Substitutions in a minibinder against TsaB

The target is bacterial TsaB, the dimerization subunit of the tRNA threonylcarbamoyltransferase complex.

Target sequence: MTVLGIETSTVTCAVALVKNGDLLAEYRHKQAKIHAEILPGLVDNLMKTADISWSEIDGIGVSAGPGSYTGLRIGMSLAKGLAFAHDLPIVGVPTMESIAYSLRGVYDNIVIVLPSRRGEVYAGVFSTEGEELQVLQEAQAVMIADFSQWAHNFKFLAGPGARVLLESGIENIEFVPQQLWQMGALNVALLAAAKFHKGQADNLDALEPNYVKPFYTTAKI

Starting binder, 66 residues: RRRRRSDEERDRALLRTLRAAALEFEERAEKIEEDGGDDPDSDRELAKANAEFDQKFIRLIRRLHQ

The predicted pose of the binder on its target:
């Protein structure tokens, strides 16, 4: 089973091809406000580098958020466009699950933090003791000023929002080394592949990013 | 071989078309975020931009699929 992964929920724009659980190729580009410019080129180059045709792709995984509103929309729309054009199944992969997936078997419980609007972070809690992740607390917006109280029962923190919290002076929490949770598309592809192996896929028309905080139009829809 | 080259050209044309639409959306969304912030008016403008992009994108995909 060969799966294309797309990750655009943060300032990192990434694509990966995974075949039978093996990474064939991955591109990561970390730069704000450039996703639409580079993402299609990254996909084209990925297919060339791996020497893979679209007829060999079995499905597409795409980061579903929470995260950057603009980044998520661009990645999701490109993924849906490719899935429609090539008649492929698609799966939205929760961004925090893709980050936590690399930490399996290393930590008991871990807080995953993503950047959000000013004064806030997105935060969720995962159990990483087994082969499968368990969501202990669903992704939610947390005020930075309230974070210490929110997280008082947890020892470990990871994710691209960690720097914002470190700068706020948070204490009594251990920051997981950054190299263990770098944003990428590998885990998006692996988690999507696991769902495809179970015969699971999302409805292409209904699939939308998880914004956590409702937008007025999203709330009206 | 000929059909493979035609398929590759079609695939690249698809990516170029999707890129053009995504660039237009990104520029619009960035301007809304730069002019506003975490307020209801900015959220409404982003939602409008999103809905217009989705409608345009769906039409482009359907056209290219045929």
């Amino acid at each position: 089973m060969t799966v294309l992964g797309i990750e655009t929920s943060t300032v990192t724009c990434a694509v990966a091809l995974v075949k039978n659980g093996d990474l064939l190729a991955e591109y990561r580009h970390k730069q704000a406000k450039i996703h639409a410019e580079i993402l299609p080129g990254l996909v084209d180059n990925l297919m060339k580098t791996a020497d893979i045709s679209w007829s060999e792709i079995d499905g597409i995984g795409v980061s579903a958020g929470p995260g950057s509103y603009t980044g998520l929309r661009i990645g999701m729309s490109l993924a849906k466009g490719l899935a429609f054009a090539h008649d492929l199944p698609i799966v939205g992969v929760p961004t925090m699950e893709s980050i936590a997936y690399s930490l399996r078997g290393v930590y008991d419980n871990i807080v995953i933090v993503l950047p959000s609007r000013r004064g806030e972070v997105y935060a969720g809690v995962f159990s990483t003791e087994g082969e499968e992740l368990q969501v202990l607390q669903e992704a939610q917006a947390v005020m930075i000023a309230d974070f210490s109280q929110w997280a008082h029962n947890f020892k470990f923190l990871a994710g691209p929002g960690a720097r914002v919290l470190l700068e706020s002076g948070i204490e009594n929490i251990e920051f997981v080394p950054q190299q263990l949770w770098q944003m990428g598309a590998l885990n998006v592809a692996l988690l999507a592949a696991a769902k495809f192996h179970k015969g699971q896929a999302d409805n292409l028309d209904a699939l939308e990013p998880n914004y956590v905080k409702p937008f007025y139009t999203t709330a009206k829809i | 071989r000929r059909r493979r080259r035609s398929d590759e050209e079609r695939d690249r044309a698809l990516l170029r078309t999707l890129r053009a639409a995504a660039l237009e959306f990104e520029e619009r969304a960035e301007k809304i975020e730069e002019d506003g912030g975490d307020d209801p008016d900015s959220d409404r403008e982003l939602a409008k931009a999103n809905a217009e992009f989705d409608q345009k994108f769906i039409r482009l995909i359907r056209r290219l699929h045929q």

All structures here are modelled, and each effect comes from comparing predicted interfaces, not from measurement.

1. We begin with p.Glu26Ile, p.Arg44Ala and p.Phe57Ala in the binder. Glu26, in the first helix, hydrogen-bonds to the target's His35 backbone; in the second helix, Arg44 rests on target Tyr216 and Phe57 on Ser77 and Leu78. The mutant is predicted to bind far more weakly, so we keep the starting design. No reliable binding pose emerges. Giving up a hydrogen bond and two large side chains together may be too much.

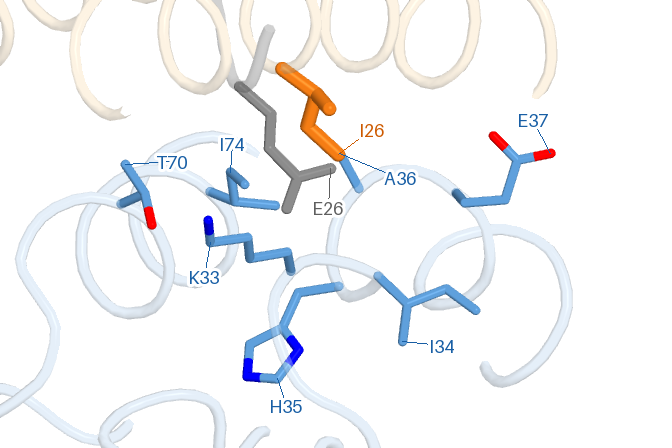
The p.Glu26Ile site near target His35, Ala36, Thr70 and Ile74, with the old side chain gray, the new one orange and target residues blue. Only one of the repeated predictions is pictured each time, with dashes for its possible hydrogen bonds; only those that persist from model to model count as bonds in the text.

2. Next come p.Glu30Asp and p.Asn50Gly. Glu30 touches target Lys33, while Asn50, in the second helix, hydrogen-bonds to target Tyr69 and Arg73. Predicted affinity rises, making this the working design. Asp30 still meets Lys33, and Gly50 only grazes its neighbours. Glycine may let the helix sit closer, though either substitution could be responsible.

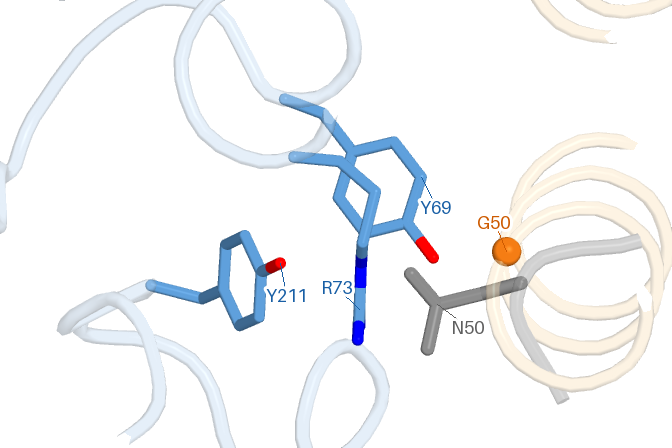
Binder p.Asn50Gly beside target Tyr69 and Arg73.

3. Now we combine p.Arg4Glu, p.Ala22Arg, p.Ala51Asp and p.Asp54Glu. Arg4 and Ala51 have no stable partners, Ala22 touches target Ala36 and Ile74, and Asp54 pairs with target Arg73 and hydrogen-bonds to Ser77. This mutant is predicted to bind more tightly, and all four carry forward. The binder shifts, with Glu4 free and Arg22 against Ile74. Asp51 forms a salt bridge with Arg73, and the longer Glu54 reaches both Arg73 and target Lys80. Matching that positive patch with acids is a plausible explanation.

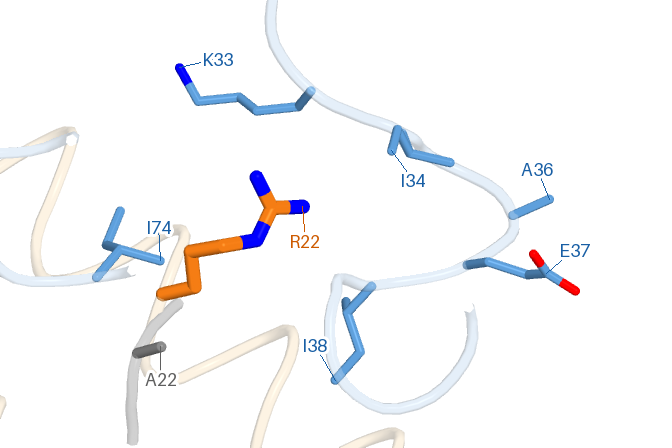
Binder p.Ala22Arg near target Ala36, Glu37 and Ile74.

4. Consider p.Arg22Ala, p.Pro40Gly and p.Asp43Glu. Arg22 lies on target Ile74, the binder's Pro40 has no lasting contact, and Asp43 pairs with target Arg117 and touches Tyr216. Predicted affinity falls, and the working design stands. Ala22 meets target Ala36, Gly40 stays free, and Glu43 keeps the salt bridge. The pose moves, taking binder Ile58 off target Lys80 and Gly81. Perhaps flexible glycine unsettles the start of the second helix.

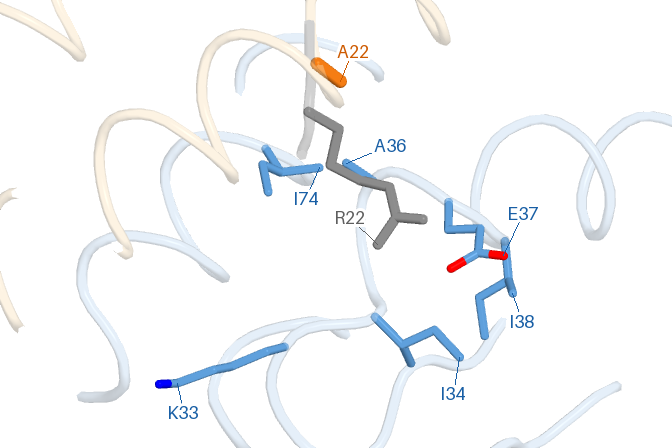
Binder p.Arg22Ala near target Ala36, Glu37 and Ile74.

5. Here we introduce p.Arg22Trp, p.Leu23Tyr, p.Asp38Tyr and p.Pro40Met. Arg22 contacts target Ile74, the loop residue Asp38 brushes target Arg117, and binder Leu23 and Pro40 lack steady partners. The set is predicted to weaken binding and is dropped. Trp22 spreads over target Ile34, His35, Ala36, Leu39 and Ile74, and Met40 reaches Phe215, but both tyrosines only skim the surface. Binder Glu26 loses Ile74, so the added bulk may displace useful packing.

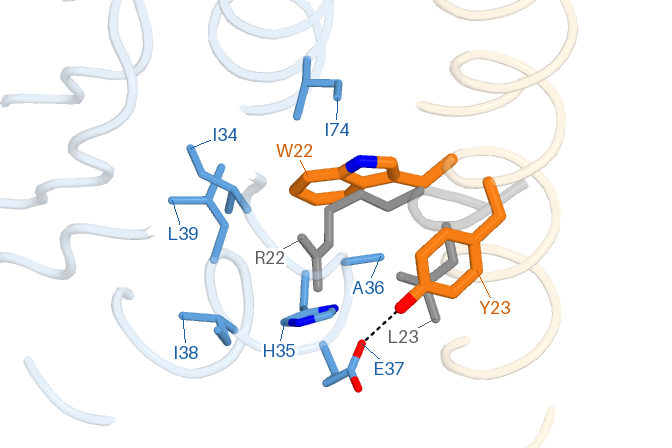
Binder p.Arg22Trp and p.Leu23Tyr along target Ile34 to Leu39 and Ile74.

6. With p.Glu54Arg, we replace the acid bridging target Arg73 and Lys80. Predicted affinity falls sharply, so Glu54 stays. The model cannot place this mutant with confidence. Most likely, arginine turns attraction into repulsion at this positive patch.

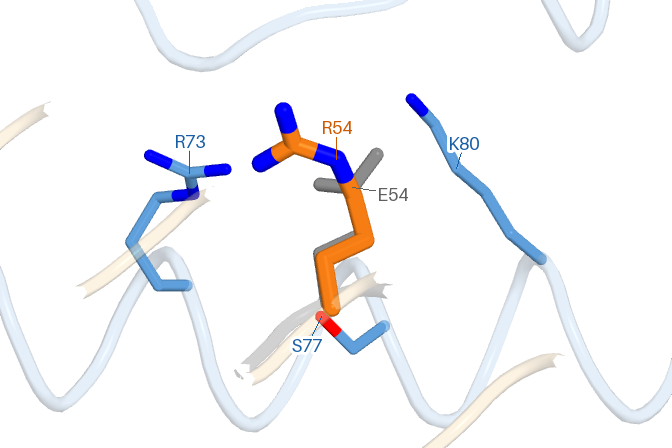
Binder p.Glu54Arg, overlaid on the earlier pose, with target Arg73, Ser77 and Lys80.

7. We turn to p.Asp11Leu, early in the first helix, where the aspartate has no steady target contact. The substitution is predicted to strengthen binding and joins the working design. Leu11 has no steady partner either, although binder Leu18 and Arg22 now engage target Glu37. Local contacts do not explain the gain; leucine's stronger preference for helices may contribute.

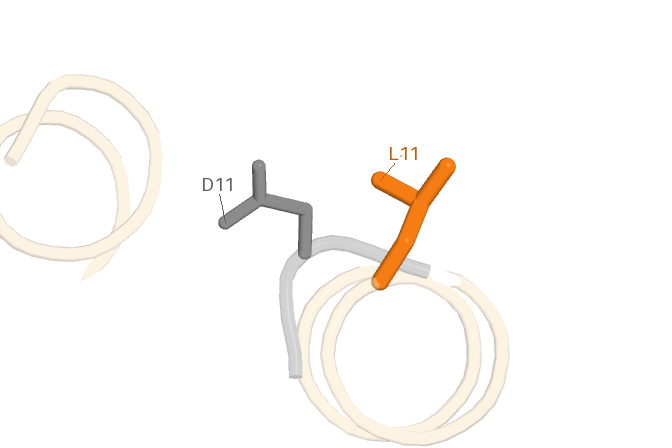
Binder p.Asp11Leu, with no target residue near enough to draw.

8. This mutant carries p.Arg22Ala, p.Leu60Lys and p.His65Tyr. Arg22 pairs with target Glu37 and touches His35, Ala36 and Ile74. Leu60 has no regular partner, while His65, ending the second helix, contacts target Trp54 and Leu82 and hydrogen-bonds to His86. The mutant is predicted to bind more tightly and becomes the working design. Ala22 nestles against Ala36 and Ile74, Lys60 is free, and Tyr65 lies on target Ala85. In the shifted pose, binder Leu11, Leu14 and Leu15 gain target Trp54, Leu82 and Pro40, respectively, which may explain the improvement. Since Ala22 also appeared in mutant 4, its value seems to depend on context, or the other substitutions dominate.

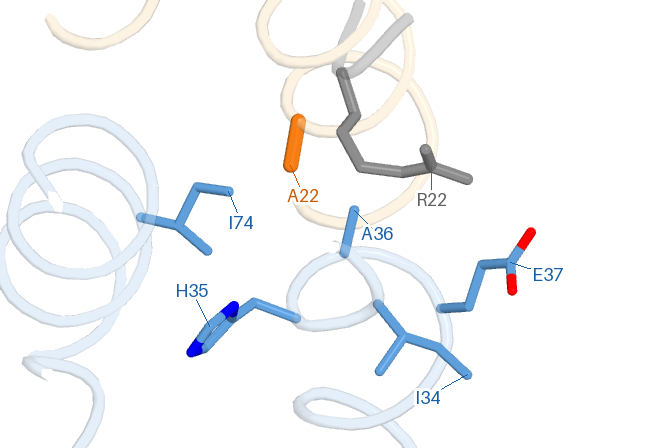
Binder p.Arg22Ala beside target His35, Ala36, Glu37 and Ile74.

9. Take p.Leu14Asn and p.Leu15Glu. Leu14 sits on target Leu82, and Leu15 on target Pro40, Val43 and Asp44. We reject this pair, which is predicted to bind more weakly. Asn14 loses contact, while Glu15 touches target Gly41 and brings its negative charge near Asp44. Lost hydrophobic packing and charge repulsion probably both matter.

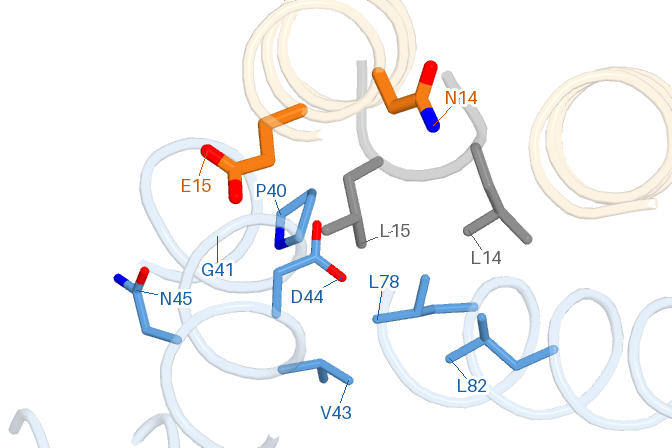
Binder p.Leu14Asn and p.Leu15Glu facing target Pro40, Val43, Asp44 and Leu82.

10. Now come p.Leu15Ala, p.Phe25Met, p.Asp38Ala and p.Asp43Trp. Leu15 covers target Pro40, Val43 and Asp44; Phe25 contacts target Tyr69, Thr70, Arg73 and Ile74; both binder aspartates pair with target Arg117. Together these are predicted to weaken binding greatly, and none is kept. The pose changes: Ala15 retains only Pro40, Met25 only Arg73, and Trp43 rests on target Phe215. Both salt bridges to Arg117 vanish, so the cost could lie in charge, packing or both.

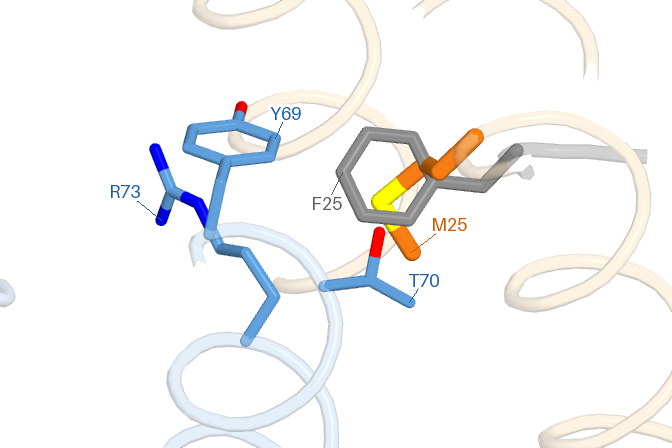
Binder p.Phe25Met near target Tyr69, Thr70 and Arg73, with the old binder overlaid on the new pose.

11. Next are p.Ala22Pro, p.Leu23Arg and p.Gln66Arg. Ala22 touches target Ala36 and Ile74, Leu23 touches Ala36 and Glu37, and terminal Gln66 is unengaged. Predicted affinity falls steeply, leaving the working design unchanged. Pro22 keeps the same neighbours, Arg23 gains a salt bridge with Glu37, and Arg66 stays free. Proline is the natural suspect, since it disrupts backbone hydrogen bonding within a helix.

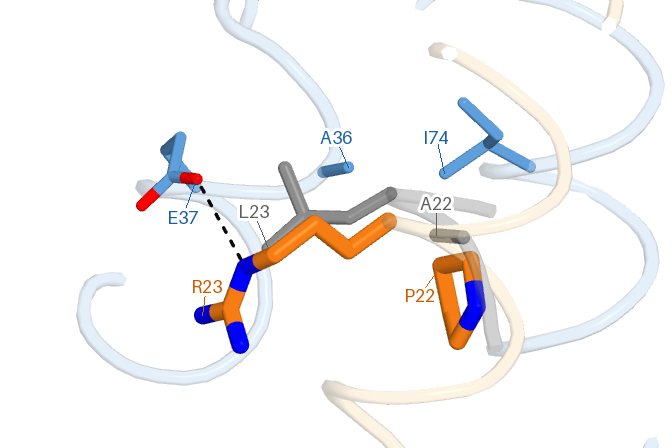
Binder p.Ala22Pro and p.Leu23Arg beside target Ala36, Glu37 and Ile74.

12. With p.Phe53Leu, we alter a second-helix residue lying on target Ile74 and Ser77. This mutant is predicted to bind much more weakly, so Phe53 remains. Leucine touches the same residues, yet the first helix loses contacts, including that of binder Leu14 with target Leu82. The larger, flat ring may fill this space better and support both helices.

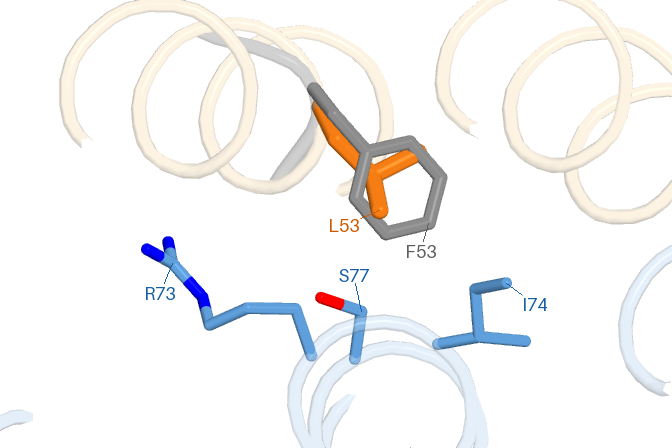
Binder p.Phe53Leu against target Arg73, Ile74 and Ser77.

13. We try p.Asp43Glu alone. Asp43 pairs with target Arg117 and touches Phe215. Predicted affinity is essentially unchanged, and we retain aspartate. Glutamate preserves both interactions, suggesting that either acid fits here.

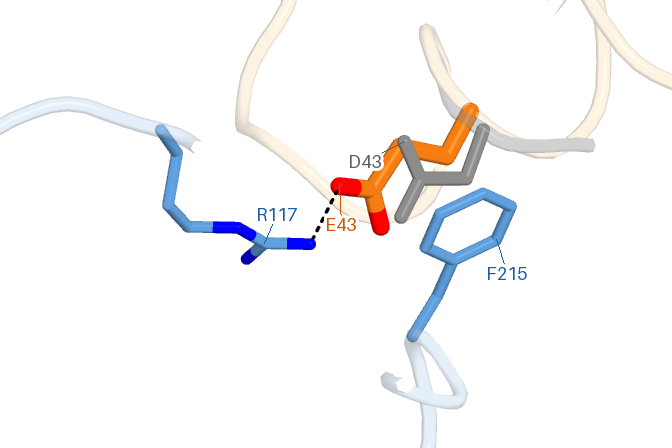
Binder p.Asp43Glu with target Arg117 and Phe215.

14. Consider p.Leu23Asn, p.Asp51Thr and p.Ile61Arg. Leu23 rests on target Ala36 and Glu37, Asp51 pairs with target Arg73, and Ile61 sits over target Gly81. A large fall in predicted affinity rules out this combination. Asn23 hydrogen-bonds to Glu37, Thr51 hardly reaches Arg73, and Arg61 moves onto target Phe84. The missing salt bridge and lost packing over Gly81 are both plausible causes.

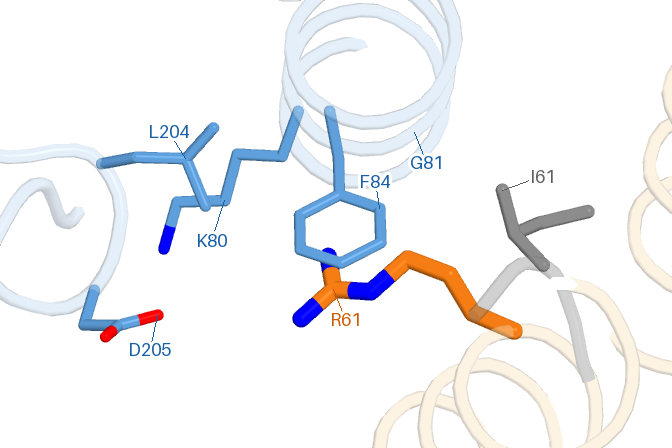
Binder p.Ile61Arg near target Lys80, Gly81 and Phe84.

15. In p.Leu18Asn, we change a first-helix residue touching target Leu78. The mutant is predicted to bind about as tightly as the working design, which we keep. Asn18 still contacts Leu78. Binder Glu26 loses its hydrogen bond to the target's His35 backbone, while Arg19 gains one to the Glu37 backbone, so these changes may offset each other.

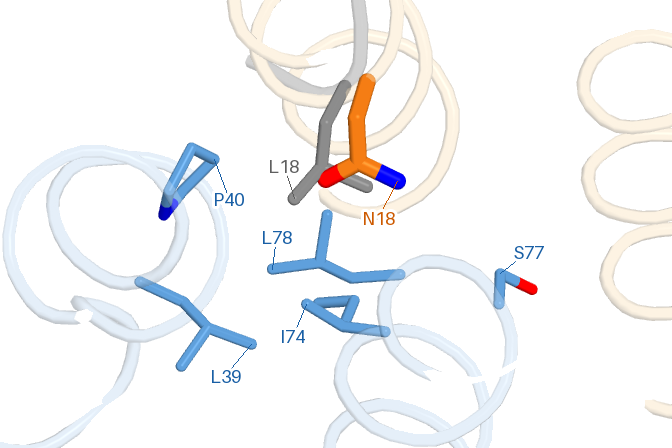
Binder p.Leu18Asn near target Leu39, Pro40 and Leu78.

The best design is therefore mutant 8, which has a confidently modelled interface and is predicted to bind far more tightly than the start. It carries p.Arg4Glu, p.Asp11Leu, p.Glu30Asp, p.Asn50Gly, p.Ala51Asp, p.Asp54Glu, p.Leu60Lys and p.His65Tyr.

Final sequence: RRRERSDEERLRALLRTLRAAALEFEERADKIEEDGGDDPDSDRELAKAGDEFEQKFIRKIRRLYQ

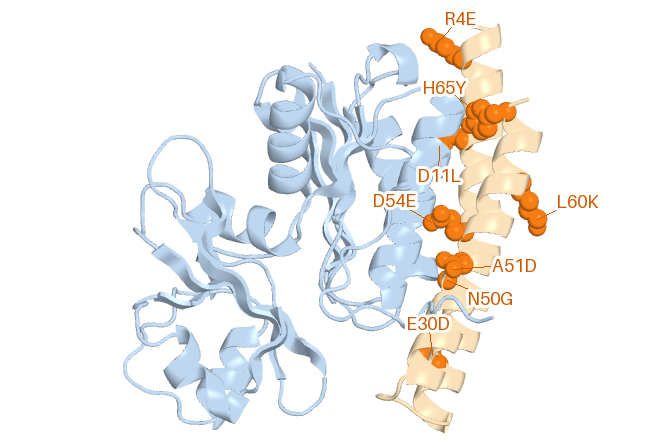
The final complex, with the target pale blue, the binder pale orange and side chains differing from the start as orange spheres.

So what does TsaB want? The predictions favor acids at binder positions 51 and 54, facing the target's Arg73 and Lys80 patch, and at 38 and 43, facing Arg117. They favor phenylalanine at 53 over target Ile74 and Ser77, and leucine at 11, which ends up against target Met47 and Trp54. On evidence from combined substitutions only, they also favor leucines at binder positions 14 and 15, phenylalanines at 25 and 57, isoleucine at 61, glycine at 50, and Glu26 against the target backbone. Position 43 tolerates either acid, and 18 accepts asparagine.

Above all, the predictions argue against a positive charge at binder position 54 and against shrinking Phe53 to leucine. More tentatively, they discourage an acid near target Asp44, and proline or tryptophan at binder position 22.